# Mutations in a nanobody directed at RepA

The target was the replication protein RepA from Corynebacterium.

Target sequence: MRELNKPRSMDIYIWLTVKQYWLAKNNREAYTFTWDMIAANFATSEITSTTQMRDFRRRTKEAIEEVSKVWPNSGIEANTDGVTVTRTAPSVHQKPPRPELD

Starting nanobody, numbered sequentially along the chain: QVQLQESGGGLVQAGGSLRLSCAASGRSIDDYSMGWFRQAPGKEREFVAAVLAFGRIRYNADSVKGRFTISRDNAKNTVSLQMNSLKPEDTAVYYCAAAGFGGTIEDKPDYWGQGTQVTVSS

Predicted structure:
């Protein structure tokens, strides 16, 4: 099985910057990417067995821990359901706070 | 609401082959990860194989590696399990399962079929 050149931690870091921007731009507070979604989009090795799938999930959790050391409070968390990203920046498209809505 | 119905179970000699099918109804399976589980008498239900949503990743339990192949046909709304080189320890009730957007097929399927018996004789 052959892996891509980039470390998984760097891939997660880059992906997280994109998702943080997306959350802020769309005024979303959080989004959970299931493990199946993460595998379908991120798996860089050929996965053909449960051992390889569980290894992928474990390596992804370890990569998230490494990202968290470099980027404290980054809003990323691995959990049983998948990877949750919680927004850390204000929305770039949010209306002014004045009550002129509607 | 996805309803799942397995078929194709039966009695087969060791070394033989069998193809299970799972018909889904109620919704298209396009966005679902699909899987097969099995439960032998007196044992816990165990994962056998999965094909993830969009059909690009397929993987098997280590115990059936190289012998079983999962496939899906989204146009027919079916998933299949081709079982080759069958062994007596493959004897079990086989269940089709589906996991939607909030689930993970290996750990948290959302929907289950009723099961079909596979018996592999010596």
């Amino acid at each position: 099985m052959r892996e891509l050149n980039k470390p998984r931690s760097m891939d997660i870091y880059i992906w997280l910057t994109v998702k943080q921007y997306w959350l802020a731009k769309n005024n979303r507070e959080a989004y959970t990417f299931t493990w199946d979604m993460i595998a379908a989009n991120f798996a860089t090795s050929e996965i053909t067995s449960t051992t390889q799938m569980r290894d992928f999930r474990r390596r992804t959790k370890e990569a998230i821990e490494e990202v968290s050391k470099v980027w404290p409070n980054s809003g990323i968390e691995a959990n049983t359901d998948g990877v949750t990203v919680t927004r850390t920046a204000p929305s770039v498209h949010q209306k002014p706070p004045r009550p002129e809505l509607d | 609401q996805v309803q799942l119905q397995e078929s194709g179970g039966g009695l087969v000699q060791a070394g033989g082959s069998l193809r299970l099918s799972c018909a889904a109804s109620g919704r298209s399976i396009d966005d679902y990860s699909m899987g097969w589980f099995r439960q032998a008498p007196g044992k816990e239900r165990e994962f056998v194989a999965a094909v993830l949503a969009f059909g690009r990743i397929r993987y098997n339990a280590d115990s059936v590696k190289g012998r079983f192949t999962i496939s899906r046909d989204n146009a027919k709304n079916t998933v299949s399990l081709q079982m080759n080189s069958l062994k007596p320890e493959d004897t079990a009730v086989y269940y089709c399962a589906a996991a939607g957007f909030g689930g993970t097929i290996e750990d948290k399927p959302d929907y289950w079929g009723q099961g079909t018996q596979v018996t592999v004789s010596s």

All structures and changes in binding described here were predicted by computation, not measured.

## Y59V/I105F/K108F

Predicted affinity diminished with Y59V/I105F/K108F relative to the starting design, the initial baseline. In CDR2, Y59 had lain against target I47, T48, S49, T50 and M53. In CDR3, the I105 backbone had hydrogen-bonded to target D36, and K108 had formed a salt bridge with target D81. The candidate could not be placed reliably, so the loss of an aromatic ring and of a complementary charge were only possible explanations.

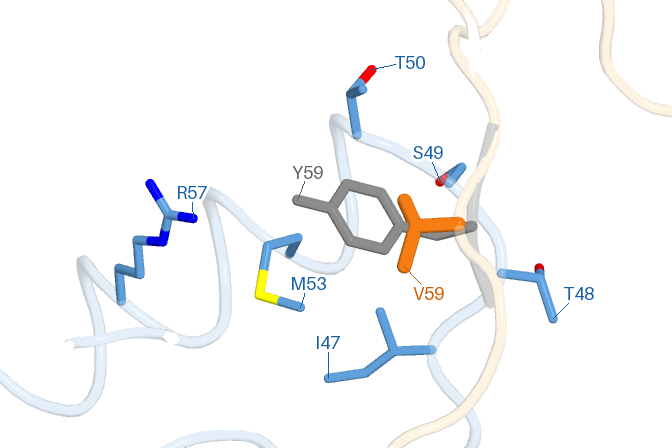
Y59V overlaid on the baseline pose near target I47, T50 and M53, with the old side chain gray, the new one orange and target residues blue. In every panel, a dashed line is a polar contact in that particular model; the text goes by what most predictions agree on, which may be fewer bonds.

## F54I

Versus the baseline, F54I was predicted to be the weaker binder. F54, in CDR2, had made no persistent contact with RepA, and the candidate had no dependable pose, leaving the result unexplained.

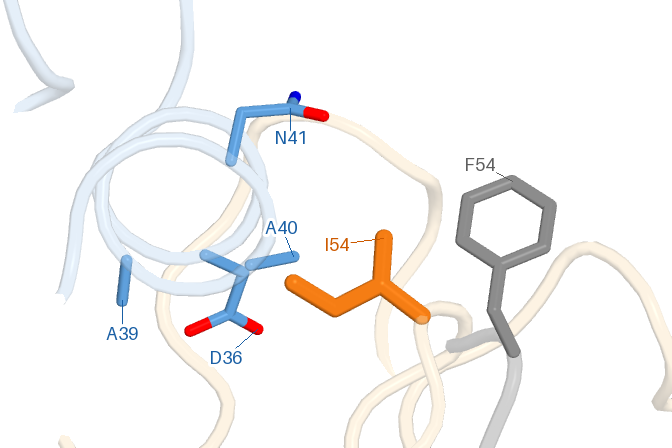
F54I overlaid on the baseline pose near target D36, A39, A40 and N41.

## S33R/Y59K/T104L

For S33R/Y59K/T104L, modelled binding showed a loss relative to the baseline. S33 in CDR1 had hydrogen-bonded to target D36, Y59 had covered the patch around target M53, and T104 in CDR3 had only grazed the surface. The new pose was uncertain, but long, charged side chains may have been poor substitutes for a small hydroxyl and a flat ring.

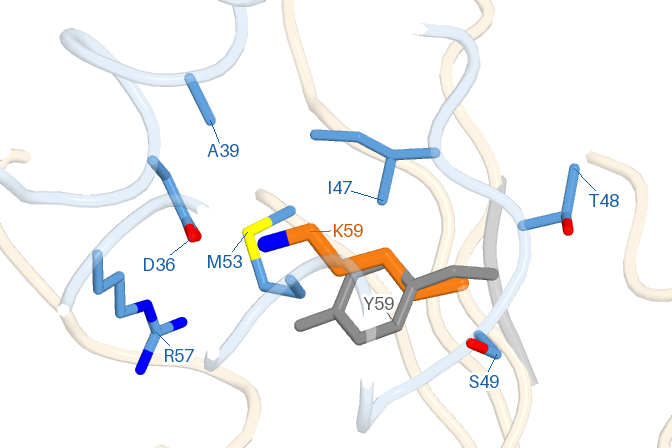
Y59K overlaid on the baseline pose near target I47, T48, S49 and M53.

## I105D

With I105D, computed affinity fell below that of the baseline. I105 had bonded to target D36 through its backbone, which aspartate could in principle also do. No reliable pose emerged, although repulsion between the new carboxylate and target D36 was a plausible cause.

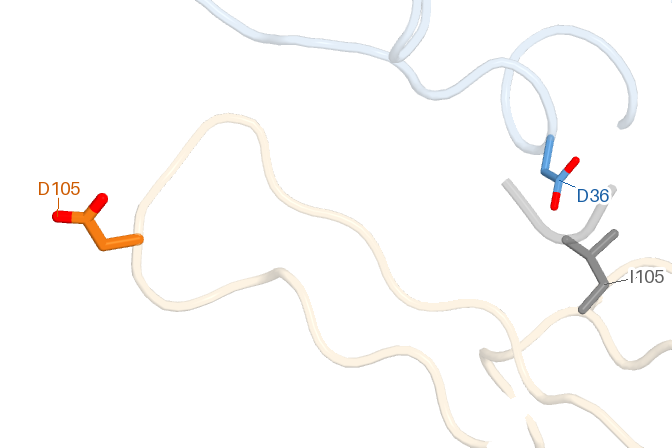
I105D overlaid on the baseline pose beside target D36.

## S33P/Y59F/D107G

The S33P/Y59F/D107G candidate was expected to bind more weakly than the baseline. It lacked the serine hydroxyl that had bonded to target D36 and the CDR3 carboxylate that had paired with target R57, while F59 kept the ring without its hydroxyl. Its placement was unresolved, and the three effects could not be separated.

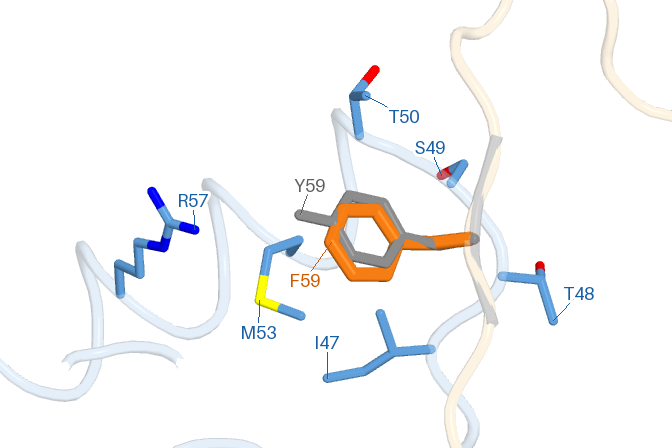
Y59F overlaid on the baseline pose near target I47 to T50 and M53.

## G102S/G103A/I105L

Binding was modelled for G102S/G103A/I105L, and the result was a loss against the baseline. Both CDR3 glycines had brushed target T34, and G103 also approached target D36, the partner of the I105 backbone. Glycine permits turns that other residues resist, so the loop may have been strained, though no trustworthy pose was available to show it.

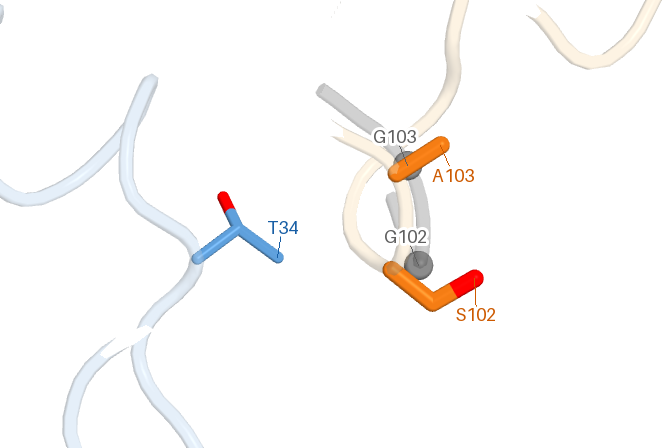
G103A and G102S overlaid on the baseline pose beside target T34.

## T104Y

T104Y lowered predicted affinity from the baseline. The threonine had made only glancing contact with target T34, W35, D36, R57 and D81. Tyrosine offered more packing surface, but the complex could not be modelled with confidence, and the contacts did not account for the decline.

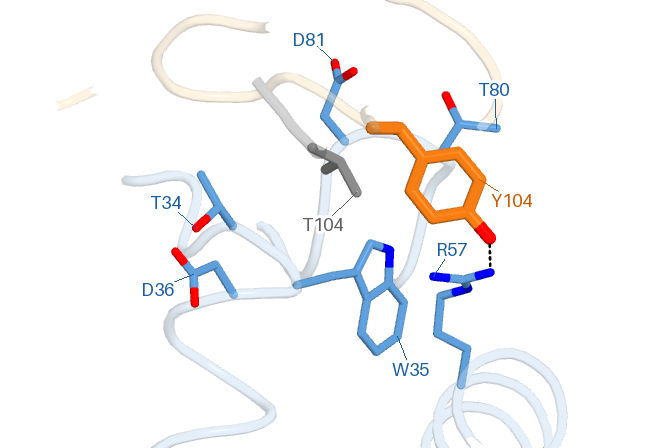
T104Y among target T34, W35, D36, R57, T80 and D81.

## S33N/G103I/D107N

Compared with the baseline, S33N/G103I/D107N was the weaker binder in prediction. It altered a hydrogen-bond partner of target D36, added a branched side chain near target T34 and neutralised the charge facing target R57. Crowding or the missing salt bridge could have contributed, but the binding geometry remained uncertain.

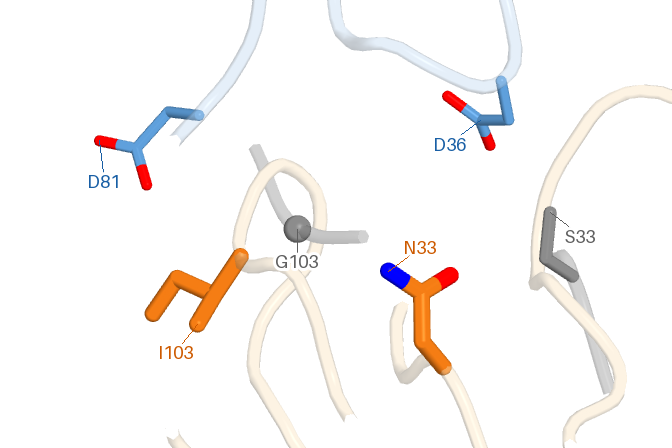
G103I and S33N with target D36 and D81.

## S33G/L52N/T104I

The computed result for S33G/L52N/T104I was a loss of binding, and the starting design remained the baseline. Target D36 had received a hydrogen bond from S33 and packing from L52 in CDR2, whereas T104 had been only loosely engaged. Disturbing both partners of that aspartate may have been costly, an inference made without a secure pose.

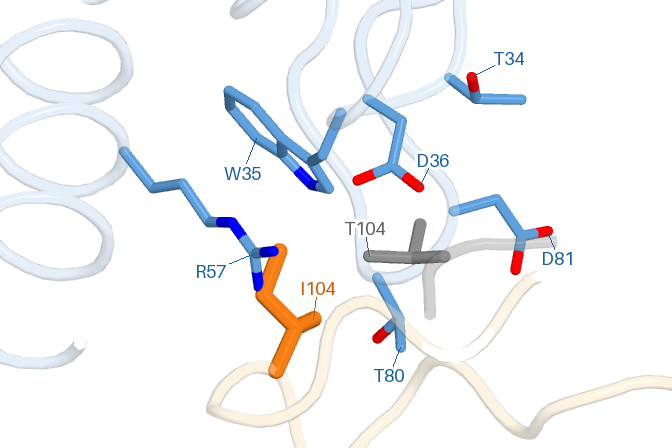
T104I overlaid on the baseline pose near target T34, W35, D36 and D81.

## F54I/R56G/T104Y

Predicted affinity improved greatly with F54I/R56G/T104Y, which became the baseline. Unlike the phenylalanine it replaced, I54 rested against target A40, and Y104 turned glancing contacts into packing with target T34, W35 and D81. Binder position 56, in CDR2, had no lasting contact before or after. The backbones of binder D62 and G103 gained hydrogen bonds to target T50 and T34, respectively, although binder D107 came near the like charge of target D81.

F54I and T104Y had each been unfavourable alone, so the gain depended on R56G or on the combination. Glycine may have allowed CDR2 to settle differently, but R56G was never examined by itself.

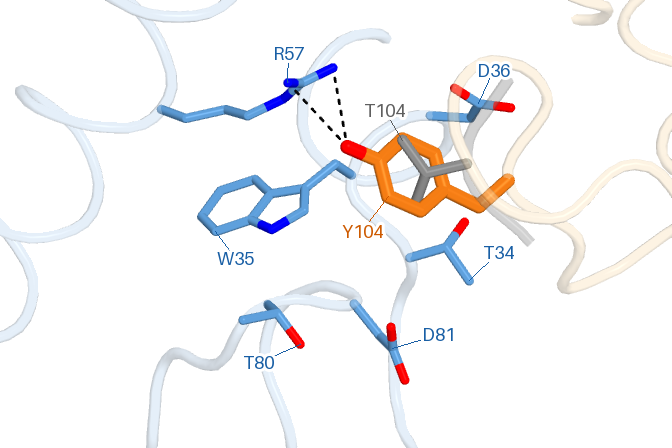
T104Y with target T34, W35, D36, R57, T80 and D81.

## G55S

Versus the baseline, G55S was predicted to be the stronger binder, and it was carried forward. G55 in CDR2 had lacked a stable contact. Serine hydrogen-bonded to target D36 through both backbone and side chain, and sat against target A39 and A40. The backbones of binder A53 and I54 also bonded to D36, and I54 shifted its packing from target A40 to D36.

This cluster of donors suited a carboxylate. It apparently outweighed the loss of binder I57 packing against target A39 and of the D62 backbone bond to target T50.

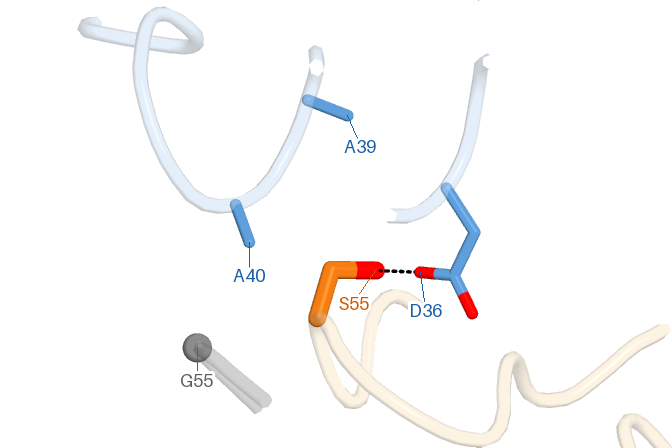
G55S with target D36, A39 and A40.

## A99T/G102H/Y104N

For A99T/G102H/Y104N, modelled binding showed a gain, and all three CDR3 mutations entered the baseline. Position 99 made no consistent contact as either residue, and H102 skimmed target Y31 as well as T34. Y104, which by then hydrogen-bonded to target R57, gave way to an asparagine that merely brushed target T80. These contacts did not explain the improvement, and no single mutation could be credited.

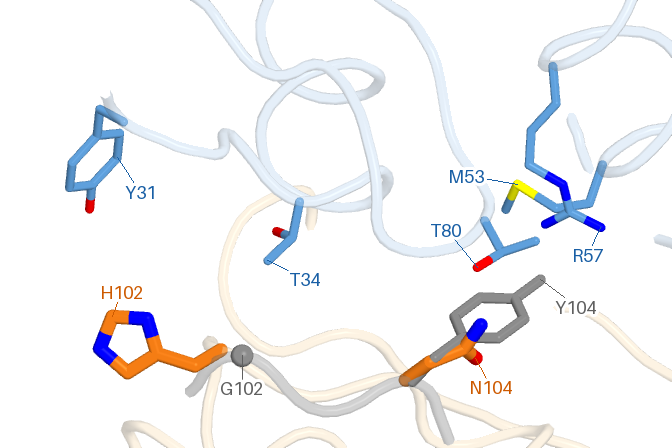
Y104N and G102H with target Y31, T34, M53, R57 and T80.

## A53L/I54F/S55Y

Computed affinity dropped far below the baseline with A53L/I54F/S55Y. All three CDR2 positions lost their hydrogen bonds to target D36. L53 only grazed target A40, F54 leaned on it, and Y55 found no steady partner, while framework K65 left target S49. New bonds from binder S33 to target D36 and from binder N104 to the target W35 backbone did not compensate. The larger side chains probably kept the loop from fitting around the aspartate.

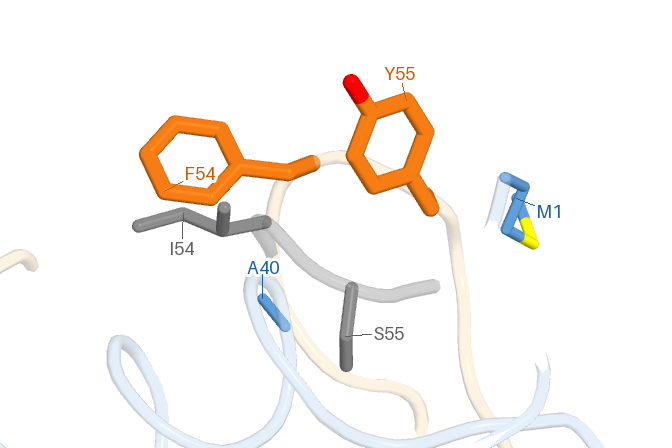
S55Y and I54F near target M1 and A40, with the old binder overlaid on the new pose.

## I54L/S55R/H102N

The I54L/S55R/H102N candidate was expected to bind less strongly than the baseline. L54 and R55 both lay against target A40, R55 bonded to the backbone of target A40 and A43, and N102 scarcely reached target T34. Binder I57 moved from target I47 to A39, and N104 engaged target W35. However, binder residues 53 to 55 again lost their bonds to target D36, suggesting that the new contacts were worth less than that cluster.

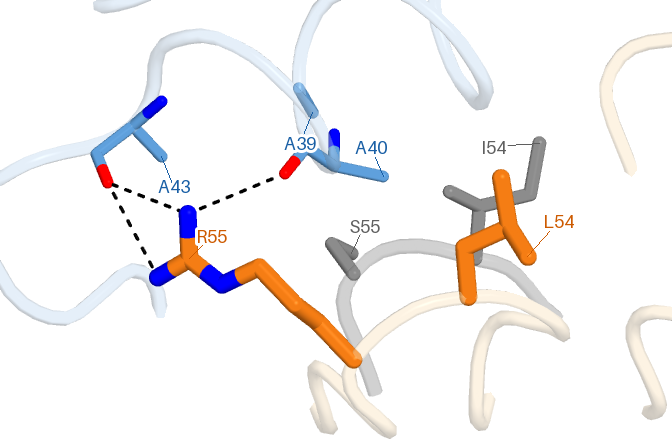
S55R and I54L near target A39, A40 and A43, with the old binder overlaid on the new pose.

## S55P

Binding was modelled for S55P, and the result was a large loss relative to the baseline. Proline, having neither a backbone NH nor a hydroxyl, kept none of the serine's contacts. Binder A53 and I54 also lost their hold on target D36, perhaps because the ring constrained the loop. Binder N104 gained bonds to the backbone of target W35, D36 and D81, but these did not offset the damage from this single mutation.

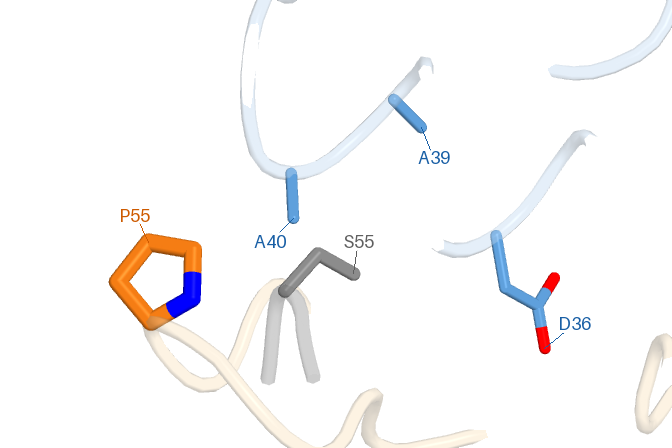
S55P with target D36, A39 and A40.

## S55N/I57T/F101Y

With S55N/I57T/F101Y, predicted affinity diminished sharply from the baseline. S55 had bonded to target D36, I57 in CDR2 had contacted target I47 and M53, and F101 in CDR3 had rested on target M37. No convincing pose was obtained. Asparagine may have fitted the serine's site poorly, and the new hydroxyls at 57 and 101 may have been ill suited to nonpolar partners.

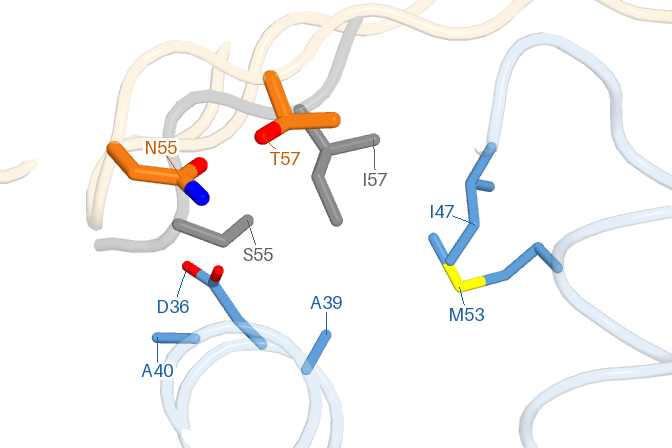
S55N and I57T overlaid on the baseline pose near target D36, A39, A40, I47 and M53.

## F54I/G55S/R56G/A99T/G102H/T104N

The best design carried these six mutations. Its interface was modelled with confidence, and it was predicted to bind far better than the starting nanobody.

Final sequence: QVQLQESGGGLVQAGGSLRLSCAASGRSIDDYSMGWFRQAPGKEREFVAAVLAISGIRYNADSVKGRFTISRDNAKNTVSLQMNSLKPEDTAVYYCAATGFHGNIEDKPDYWGQGTQVTVSS

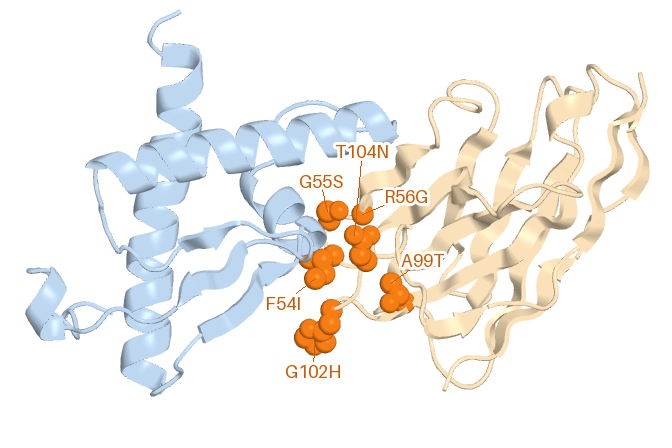
The whole final complex, with the target pale blue, the binder pale orange and side chains differing from the start as orange spheres.

The predictions favoured a CDR2 that gathered around target D36, with packing from L52 and I54, backbone hydrogen bonds from residues 53 to 55, and a small hydroxyl side chain at 55. Hydrophobic and aromatic residues covered the adjoining surface: binder I57 met target I47 and M53, Y59 met target T48 to T50 and M53, and F101 met target M37.

The framework also carried the interface. Binder F47 and K65 lay against target T50 and S49, respectively, and the N60 backbone paired with that of target T48 and T50. The acidic binder D62 bonded to target T50 and T51 and formed a salt bridge with target R54. The original CDR3 salt bridges were not among the final contacts.

The predictions disfavoured proline at binder position 55, combinations that enlarged that residue or replaced Y59, and, in the starting design, aspartate at 105. Above all, they favoured preserving the compact set of hydrogen-bond donors around target D36 over adding contacts elsewhere.